Designing a minibinder against a ChaB family protein

The surface that the binder covers on its target, a ChaB family protein from Cyanobacteriota, is mostly helical. It includes a nonpolar patch of alanine, methionine and valine, along with many polar and charged side chains.

Target sequence: MPYQNLDELPQDVKEKMPQGAQQAFVAAFNAAESDGMSKDAATQVAWNSVKQEYNQDKDGTWYHREDRKSESSPLGNVGSSGT

Starting binder, 94 residues: VEIHRAREPLEVGESRSYFFYARIRGRRIFFNVNVFRGEGDELRALVLAYLADRNGRKLSPAPLASFRFDLPADPDREEEEARRILRRVARRLQ

This is the structural model for those sequences.
Amino acid sequence: MPYQNLDELPQDVKEKMPQGAQQAFVAAFNAAESDGMSKDAATQVAWNSVKQEYNQDKDGTWYHREDRKSESSPLGNVGSSGT
Amino acid sequence: VEIHRAREPLEVGESRSYFFYARIRGRRIFFNVNVFRGEGDELRALVLAYLADRNGRKLSPAPLASFRFDLPADPDREEEEARRILRRVARRLQ
Repeated sequence: MPYQNLDELPQDVKEKMPQGAQQAFVAAFNAAESDGMSKDAATQVAWNSVKQEYNQDKDGTWYHREDRKSESSPLGNVGSSGT
Repeated sequence: VEIHRAREPLEVGESRSYFFYARIRGRRIFFNVNVFRGEGDELRALVLAYLADRNGRKLSPAPLASFRFDLPADPDREEEEARRILRRVARRLQ
């Protein structure tokens, strides 16, 4: 089953993530599951999506990162993140 | 162009992601390309497209579209393949 709302996330995750990050997680997870991906793969997609937009500080709290090159060419800036 | 490092091959169960920003028909689109390694010798890419503001921030956590592709498990070409896939997706969003 896909996540139907944020309450299904582990409590320690919810305590460390702003609601925007939690929403990004759920949306990416649900998109991956809709594509037929396994729960494990969908979880990785979801974390990858959060990590591209948010950083985690030393105490484990997530905060939104700045995008420094948002007005470049159609194929724009390239960044990557992984597990 | 910055100095590039060779990427480690994805092991089974691992993933990597790339992001791109583009303007398509006056819309600002943020792309998240997720590449993951399954049990076989191929990778699967899931492209999530989001409406974005001029700073590249997503206007909604929900993507406006998603697209799936298969690509060879070649770490030396993985980013190039991701860009090729993105150009195909961009044409679809015209």

Every structure and outcome here comes from computation, with nothing measured. Each candidate is made from and compared with the parent sequence, the best design so far, and its swaps carry forward only if it becomes the new parent. Numbered residues are the binder's unless assigned to the target.

The starting binder has no reliable placement on the target, so its contacts are unknown. What does proline in place of Lys58, in a loop, do?

Prediction: Binding is expected to stay about the same. The candidate also fails to settle on a site, leaving no contacts to interpret.

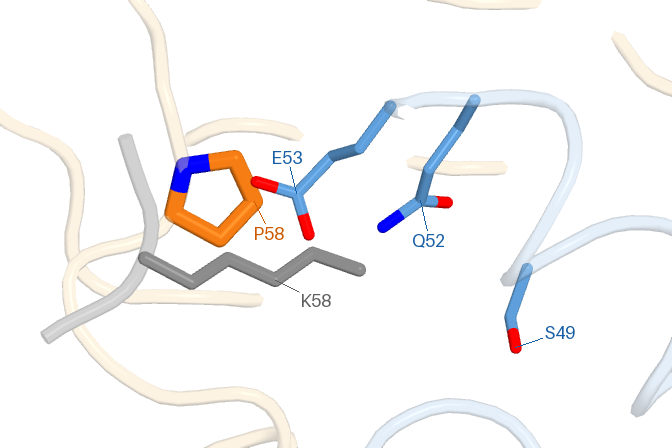
Proline (orange) in place of Lys58 (gray), with the target's Ser49, Gln52 and Glu53 in blue. The close-ups each come from a single predicted structure, whose polar contacts are dashed; the description keeps to bonds found in a majority of the models.

Still without known contacts, what follows from threonine in place of Tyr18, in the second strand, together with asparagine in place of Lys58?

Prediction: The pair is predicted to impair binding. Placement remains uncertain, and neither swap can be singled out.

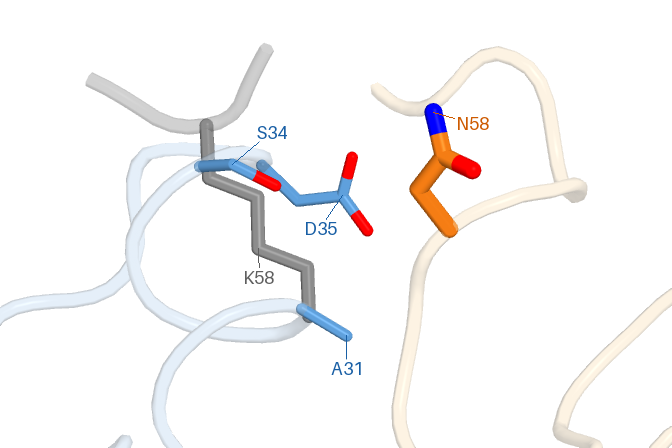
Asparagine in place of Lys58, with the parent overlaid on the candidate's pose and the target's Ala31, Ser34 and Asp35.

Ser15, in the second strand, likewise has no known partner. What about asparagine in place of Ser15?

Prediction: This swap is predicted to improve binding, and the candidate becomes the parent sequence. Asn15 hydrogen-bonds to the target's Gln44. Its amide reaches farther than serine's hydroxyl, which may help fix the binder's position.

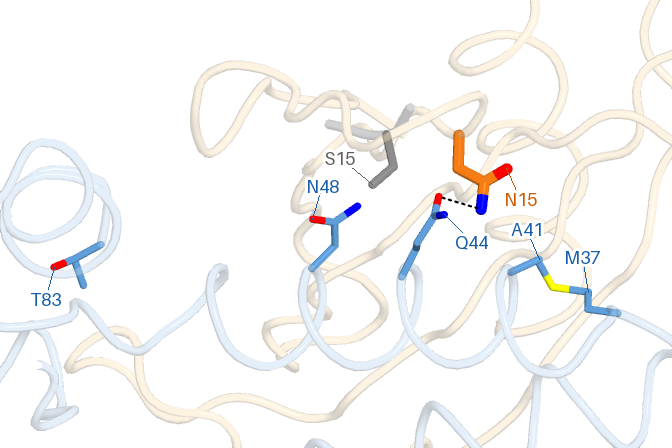
Asparagine in place of Ser15, with target residues including Gln44 and Asn48.

Phe19, in the second strand, rests against the target's Asn48 and Gln52, while Leu46, in the fourth, meets the target's Ala32 and Asp35. What happens with tyrosine in place of Phe19 and phenylalanine in place of Leu46?

Prediction: Together they are predicted to improve binding, and both are kept. The binder shifts. Tyr19 still touches the target's Gln52 and hydrogen-bonds to its Arg65, while Phe46 spreads across the target's Ala31, Ala32, Asp35, Met37 and Val45. Asn15 and Asn34 also gain hydrogen bonds to the target's Asn48. A broad ring plausibly suits the shallow surface that alanines leave, though the credit cannot be divided between the swaps.

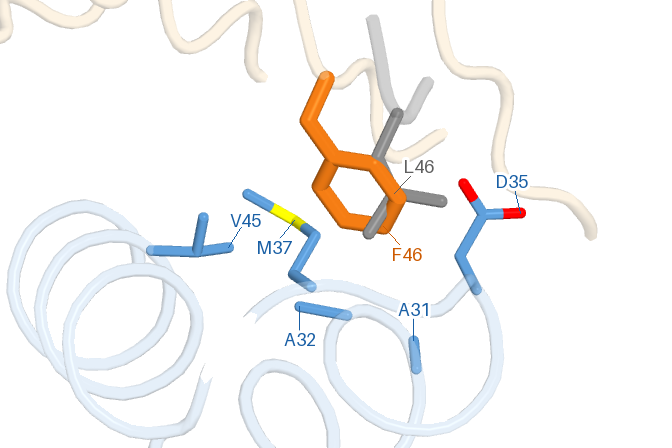
Phenylalanine in place of Leu46, with the target's Ala31, Ala32, Asp35, Met37 and Val45.

Leu10, in the first strand, now has no lasting contact with the target. What comes of serine in place of Leu10?

Prediction: It is predicted to improve binding greatly, and Ser10 joins the parent sequence. The binder shifts again, bringing Ser10 against the target's Lys51. Arg7 regains a hydrogen bond to that lysine's backbone and lies against the target's Arg65 despite their like charges, while some hydrogen bonds elsewhere disappear. A small polar residue may let this edge settle more comfortably on a polar surface.

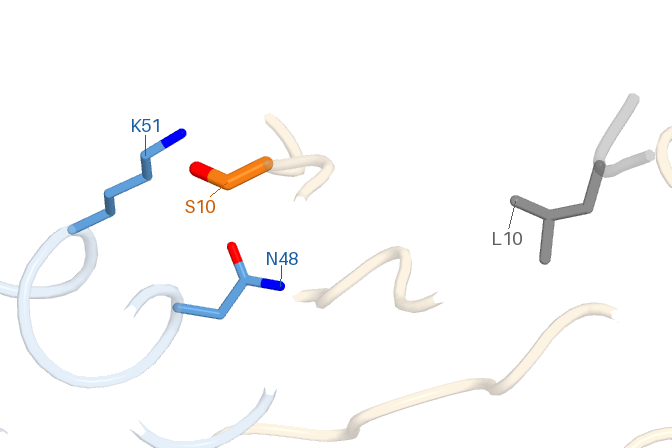
Serine in place of Leu10, with the parent overlaid on the candidate's pose and the target's Asn48 and Lys51.

Lys58 now hydrogen-bonds to the target's Ser49 and Gln52, and holds the target's Glu53 through a salt bridge and a backbone hydrogen bond. What does proline in place of Lys58 do in this setting?

Prediction: Here the swap is predicted to impair binding. Pro58 merely leans on the target's Glu53. Proline has neither a charged amine nor a backbone NH, which likely explains the loss. In the starting binder, it may have had no settled interactions to disrupt.

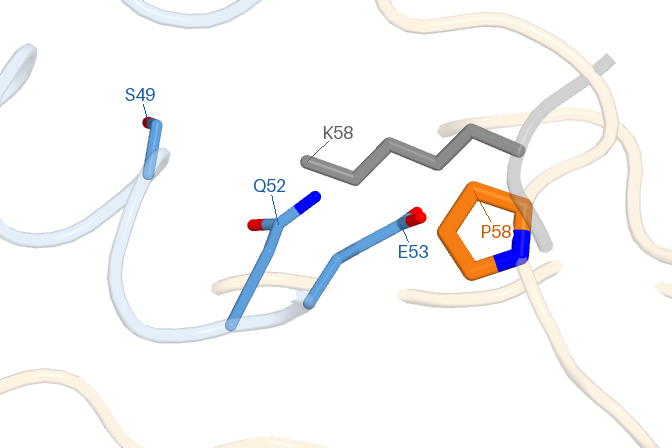
Proline in place of Lys58, with the target's Ser49, Gln52 and Glu53.

Arg44, in the fourth strand, has no consistent partner on the target. How does the binder fare with lysine in place of Arg44?

Prediction: Although the charge is preserved, the swap is predicted to impair binding severely. Lys44 has no partner either, yet Ser17 and the Asn15 backbone lose hydrogen bonds to the target's Asn48, as does the Phe31 backbone to the target's Gln52. The effect seems indirect, and local contacts do not explain it.

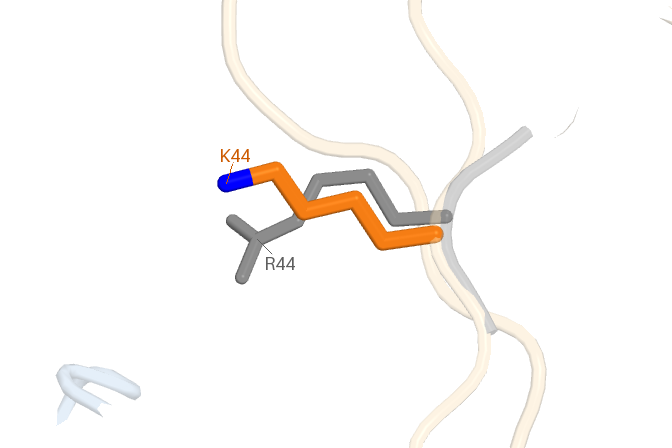
Lysine in place of Arg44, with the parent overlaid on the candidate's pose and no target residue near enough to draw.

Phe31, in the third strand, hydrogen-bonds through its backbone to the target's Gln52, and loop residue Asn55 grazes the target's Glu66. What about tyrosine in place of Phe31 with serine in place of Asn55?

Prediction: Modelled binding is essentially unchanged. Each new residue only brushes its predecessor's partner. The backbone bond is no longer seen, but keeping an aromatic ring and a small polar loop residue seems tolerable.

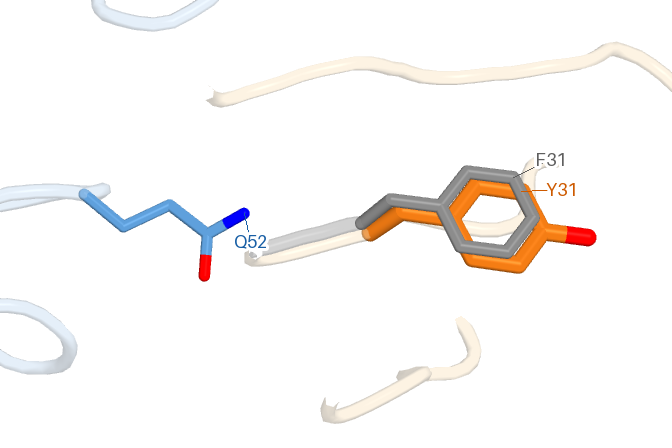
Tyrosine in place of Phe31, with the target's Gln52.

Tyr19 now hydrogen-bonds to the backbone of the target's Asn48 and touches its Gln52. Phe36, in the third strand, covers the target's Met37, Ala41 and Val45. What follows from isoleucine in place of both Tyr19 and Phe36?

Prediction: The combination is predicted to impair binding. Ile19 keeps only the contact with the target's Gln52, and Ile36 only that with its Met37. Isoleucine's shorter reach and lack of a hydroxyl may matter, but either swap could be responsible.

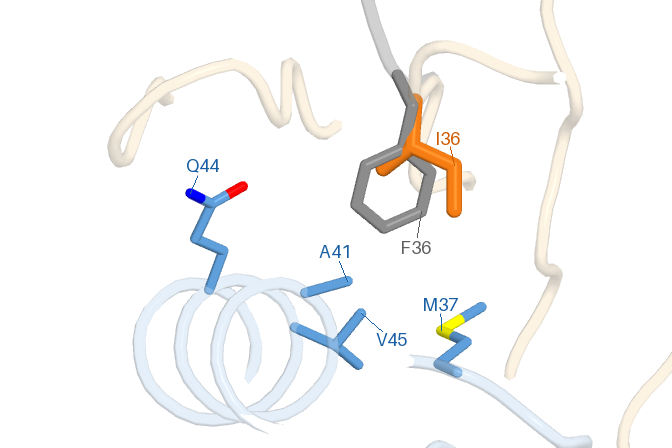
Isoleucine in place of Phe36, with the target's Met37, Ala41, Gln44 and Val45.

Val12, in the first strand, nestles among the target's Gln44, Trp47, Asn48 and Lys51, while Lys58 bonds to the target's Ser49, Gln52 and Glu53. What happens with leucine in place of Val12 and tyrosine in place of Lys58?

Prediction: These swaps are predicted to impair binding. Leu12 touches just the target's Gln44 and Trp47. Tyr58 keeps its packing and backbone bond with the target's Glu53, but the salt bridge and side-chain hydrogen bonds are gone. Poorer fit, lost charge or both could account for this.

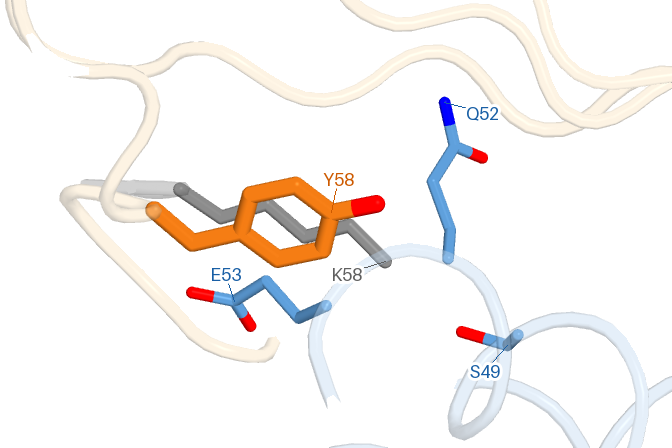
Tyrosine in place of Lys58, with the target's Ser49, Gln52 and Glu53.

Glu11, in the first strand, skims the target's Asn48 and Lys51, and Lys58 has the partners just described. What comes of glutamine in place of Glu11 alongside proline in place of Lys58?

Prediction: This pairing is predicted to impair binding. Gln11 stays peripheral and Pro58 only rests on the target's Glu53, although Arg7 gains a salt bridge to that glutamate. Since proline alone is unfavorable in this parent, it is the likelier cause.

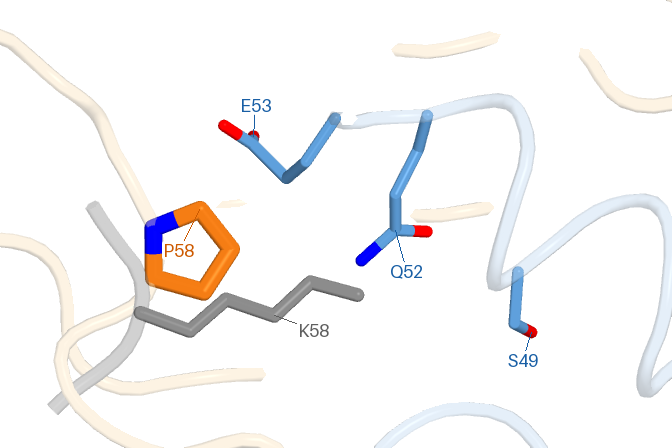
Proline in place of Lys58 in the Gln11 candidate, with the target's Ser49, Gln52 and Glu53.

Ser17, in the second strand, touches and hydrogen-bonds to the target's Asn48. What does leucine in place of Ser17 do?

Prediction: Leucine is predicted to impair binding. It still touches the target's Asn48, but its side chain cannot hydrogen-bond, and Val12 loses contact with the target's Trp47, Asn48 and Lys51. The added bulk may lift the neighboring strand, and new hydrogen bonds elsewhere apparently do not compensate.

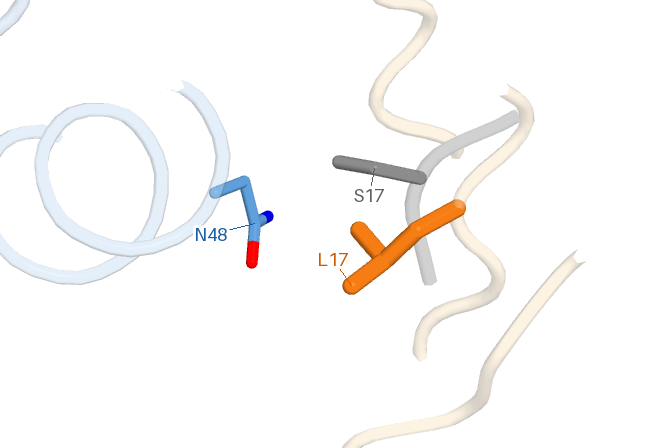
Leucine in place of Ser17, with the target's Asn48.

Return to Phe36, lying over the target's Met37, Ala41 and Val45. What about tyrosine in place of Phe36?

Prediction: Computed binding holds roughly level. Tyr36 retains only the target's Met37, while Pro61 picks up the target's Ala24. Ile36 gives up the same contacts as Tyr36, so that loss alone may not explain the isoleucine candidate's decline.

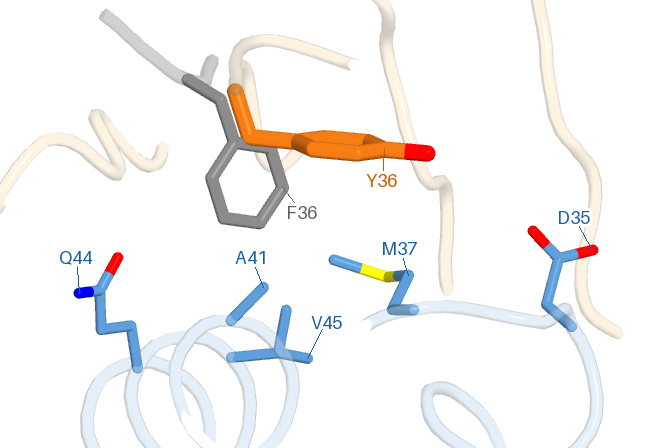
Tyrosine in place of Phe36, with the target's Asp35, Met37, Ala41, Gln44 and Val45.

Phe31 meets the target's Gln52 through a backbone hydrogen bond. How does the binder fare with arginine in place of Phe31?

Prediction: The swap is predicted to impair binding sharply, and the binder can no longer be placed reliably. Given that the Tyr31 candidate is tolerated, a ring here may support the binder's own structure in a way that a flexible, charged chain cannot.

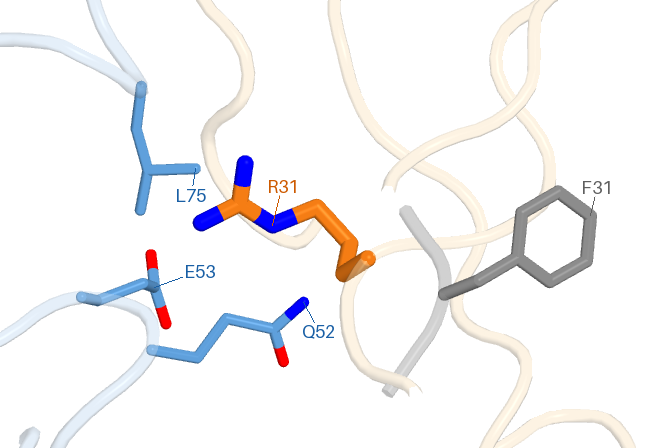
Arginine in place of Phe31, overlaid on the parent's pose, with the target's Gln52, Glu53 and Leu75.

Arg28, in the third strand, makes no persistent target contact, while Leu48, in the fourth, sits against the target's Ala28. What follows from lysine in place of Arg28 and arginine in place of Leu48?

Prediction: They are predicted to impair binding greatly. Lys28 remains unengaged. Arg48 leaves the alanine and hydrogen-bonds to the target's Ser49, which loses its bond with Tyr50. A charge beside the nonpolar patch is a plausible cause, though the swaps are not tested separately.

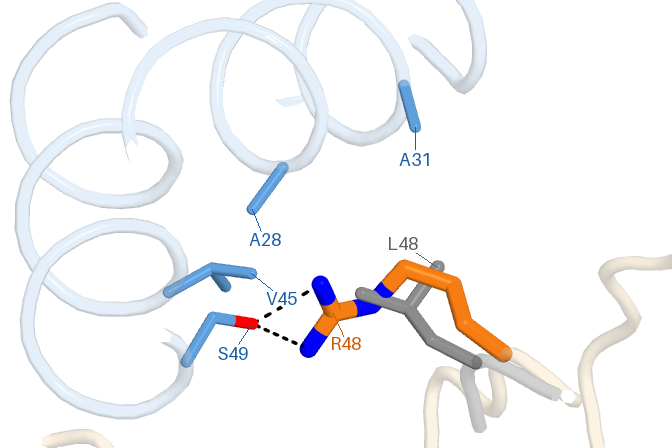
Arginine in place of Leu48, with the target's Ala28, Ala31, Val45 and Ser49.

The backbone of loop residue Glu14 hydrogen-bonds to the target's Gln44. What happens with proline in place of Glu14?

Prediction: Proline is predicted to impair binding. It touches the target's Gln44 without that bond. The Asn15 backbone also loses its bonds to the target's Gln44 and Asn48, and Ser17 its bond to the latter. The rigid ring probably reshapes a turn whose backbone is part of the interface.

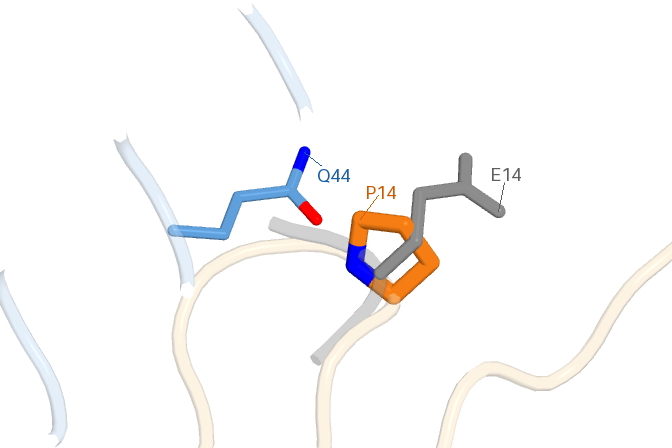
Proline in place of Glu14, with the target's Gln44.

Val35, in the third strand, has no regular contact with the target. What comes of isoleucine in place of Val35?

Prediction: This is predicted to improve binding, and the candidate becomes the parent sequence. Ile35 has no regular partner either, so contacts offer no explanation. The extra carbon might improve packing within the binder.

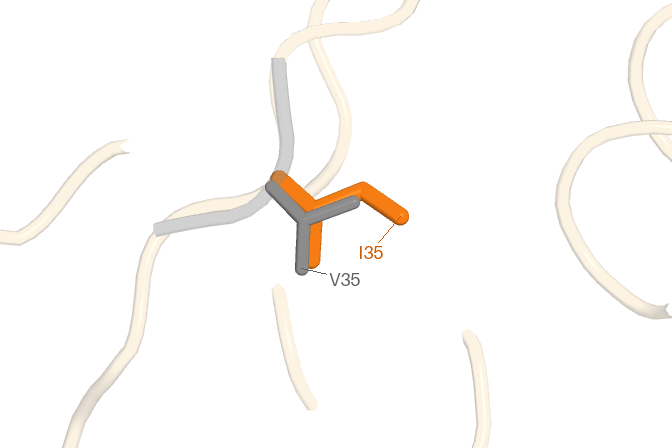
Isoleucine in place of Val35, with no target residue near enough to draw.

In this parent, Tyr19 lies against the target's Asn48 and Gln52 and hydrogen-bonds to that asparagine's backbone. What does leucine in place of Tyr19 do?

Prediction: The change is predicted to impair binding. Leu19 touches only the target's Gln52, and Ser17, Phe31 and Tyr50 lose hydrogen bonds, although Ser10 and Glu11 gain some. Tyrosine's ring and hydroxyl likely help organize this polar region.

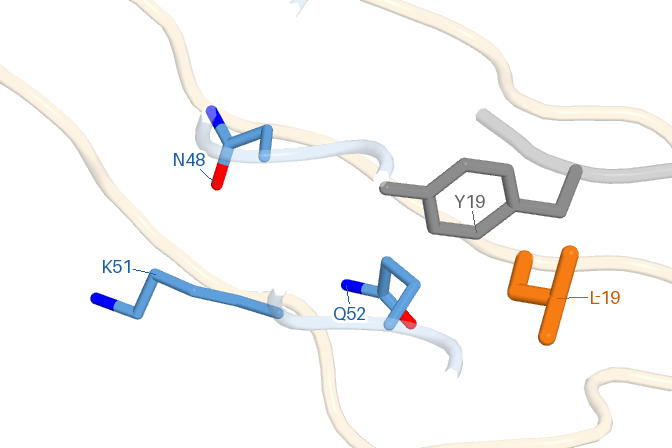
Leucine in place of Tyr19, with the target's Asn48, Lys51 and Gln52.

Ser10 touches the target's Lys51, and Tyr19 engages the target's Asn48 and Gln52. What about leucine in place of Ser10 with histidine in place of Tyr19?

Prediction: Jointly, they are predicted to impair binding. Leu10 still touches the target's Lys51, while His19 hydrogen-bonds to the target's Gln52 but leaves its Asn48. Lys58 loses its salt bridge as well. Earlier candidates suggest that either swap could contribute.

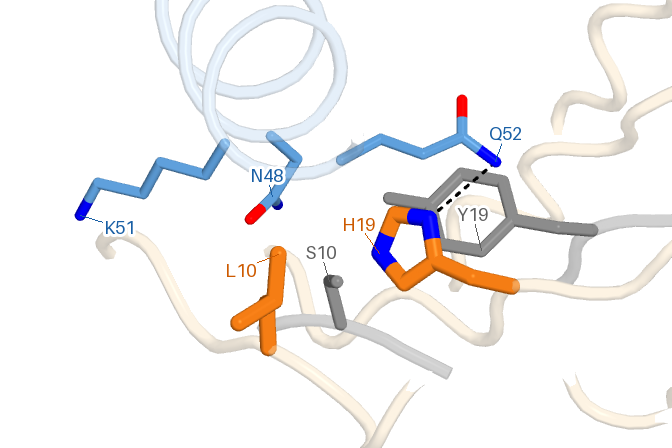
Histidine in place of Tyr19 and leucine in place of Ser10, with the target's Asn48, Lys51 and Gln52.

The best design overall is the Ile35 candidate, which also carries Ser10, Asn15, Tyr19 and Phe46. Its interface is modelled with confidence, and it is predicted to bind far better than the start.

Final sequence: VEIHRAREPSEVGENRSYYFYARIRGRRIFFNVNIFRGEGDELRAFVLAYLADRNGRKLSPAPLASFRFDLPADPDREEEEARRILRRVARRLQ

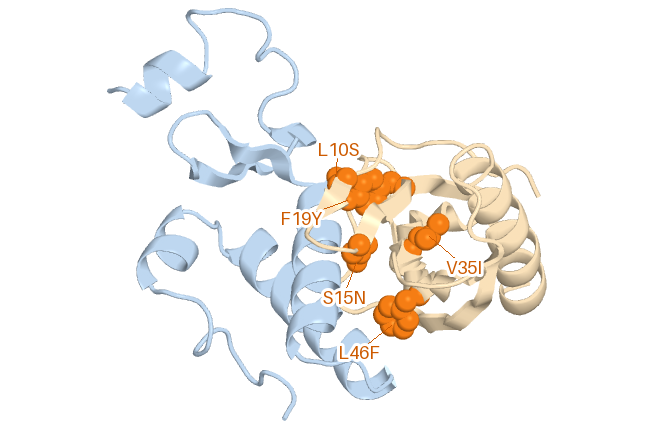
The final complex, with the target pale blue, the binder pale orange and side chains that differ from the start as orange spheres.

What, then, does this target want? Along the target's helix from Gln44 to Glu53, the predictions favor compact residues and hydrogen-bonding partners: Ser10, Val12, Asn15, Ser17 and the hydroxyl-bearing ring of Tyr19, with Lys58 supplying a positive charge for the target's Glu53. Over the nonpolar patch they favor hydrophobic side chains, with Phe46, Leu48 and either phenylalanine or tyrosine at position 36, though the evidence for positions 12, 46 and 48 comes from paired swaps. At the edges, Arg57 and Arg68 form modelled salt bridges with the target's Asp67 and Asp35, respectively, but neither is tested by a swap.

The predictions disfavor proline at binder positions 14 and 58, leucine at 17 and 19, and probably a charge at 48. They also depend on side chains that make little or no target contact, favoring an aromatic ring over arginine at 31, isoleucine over valine at 35, and arginine over lysine at 44.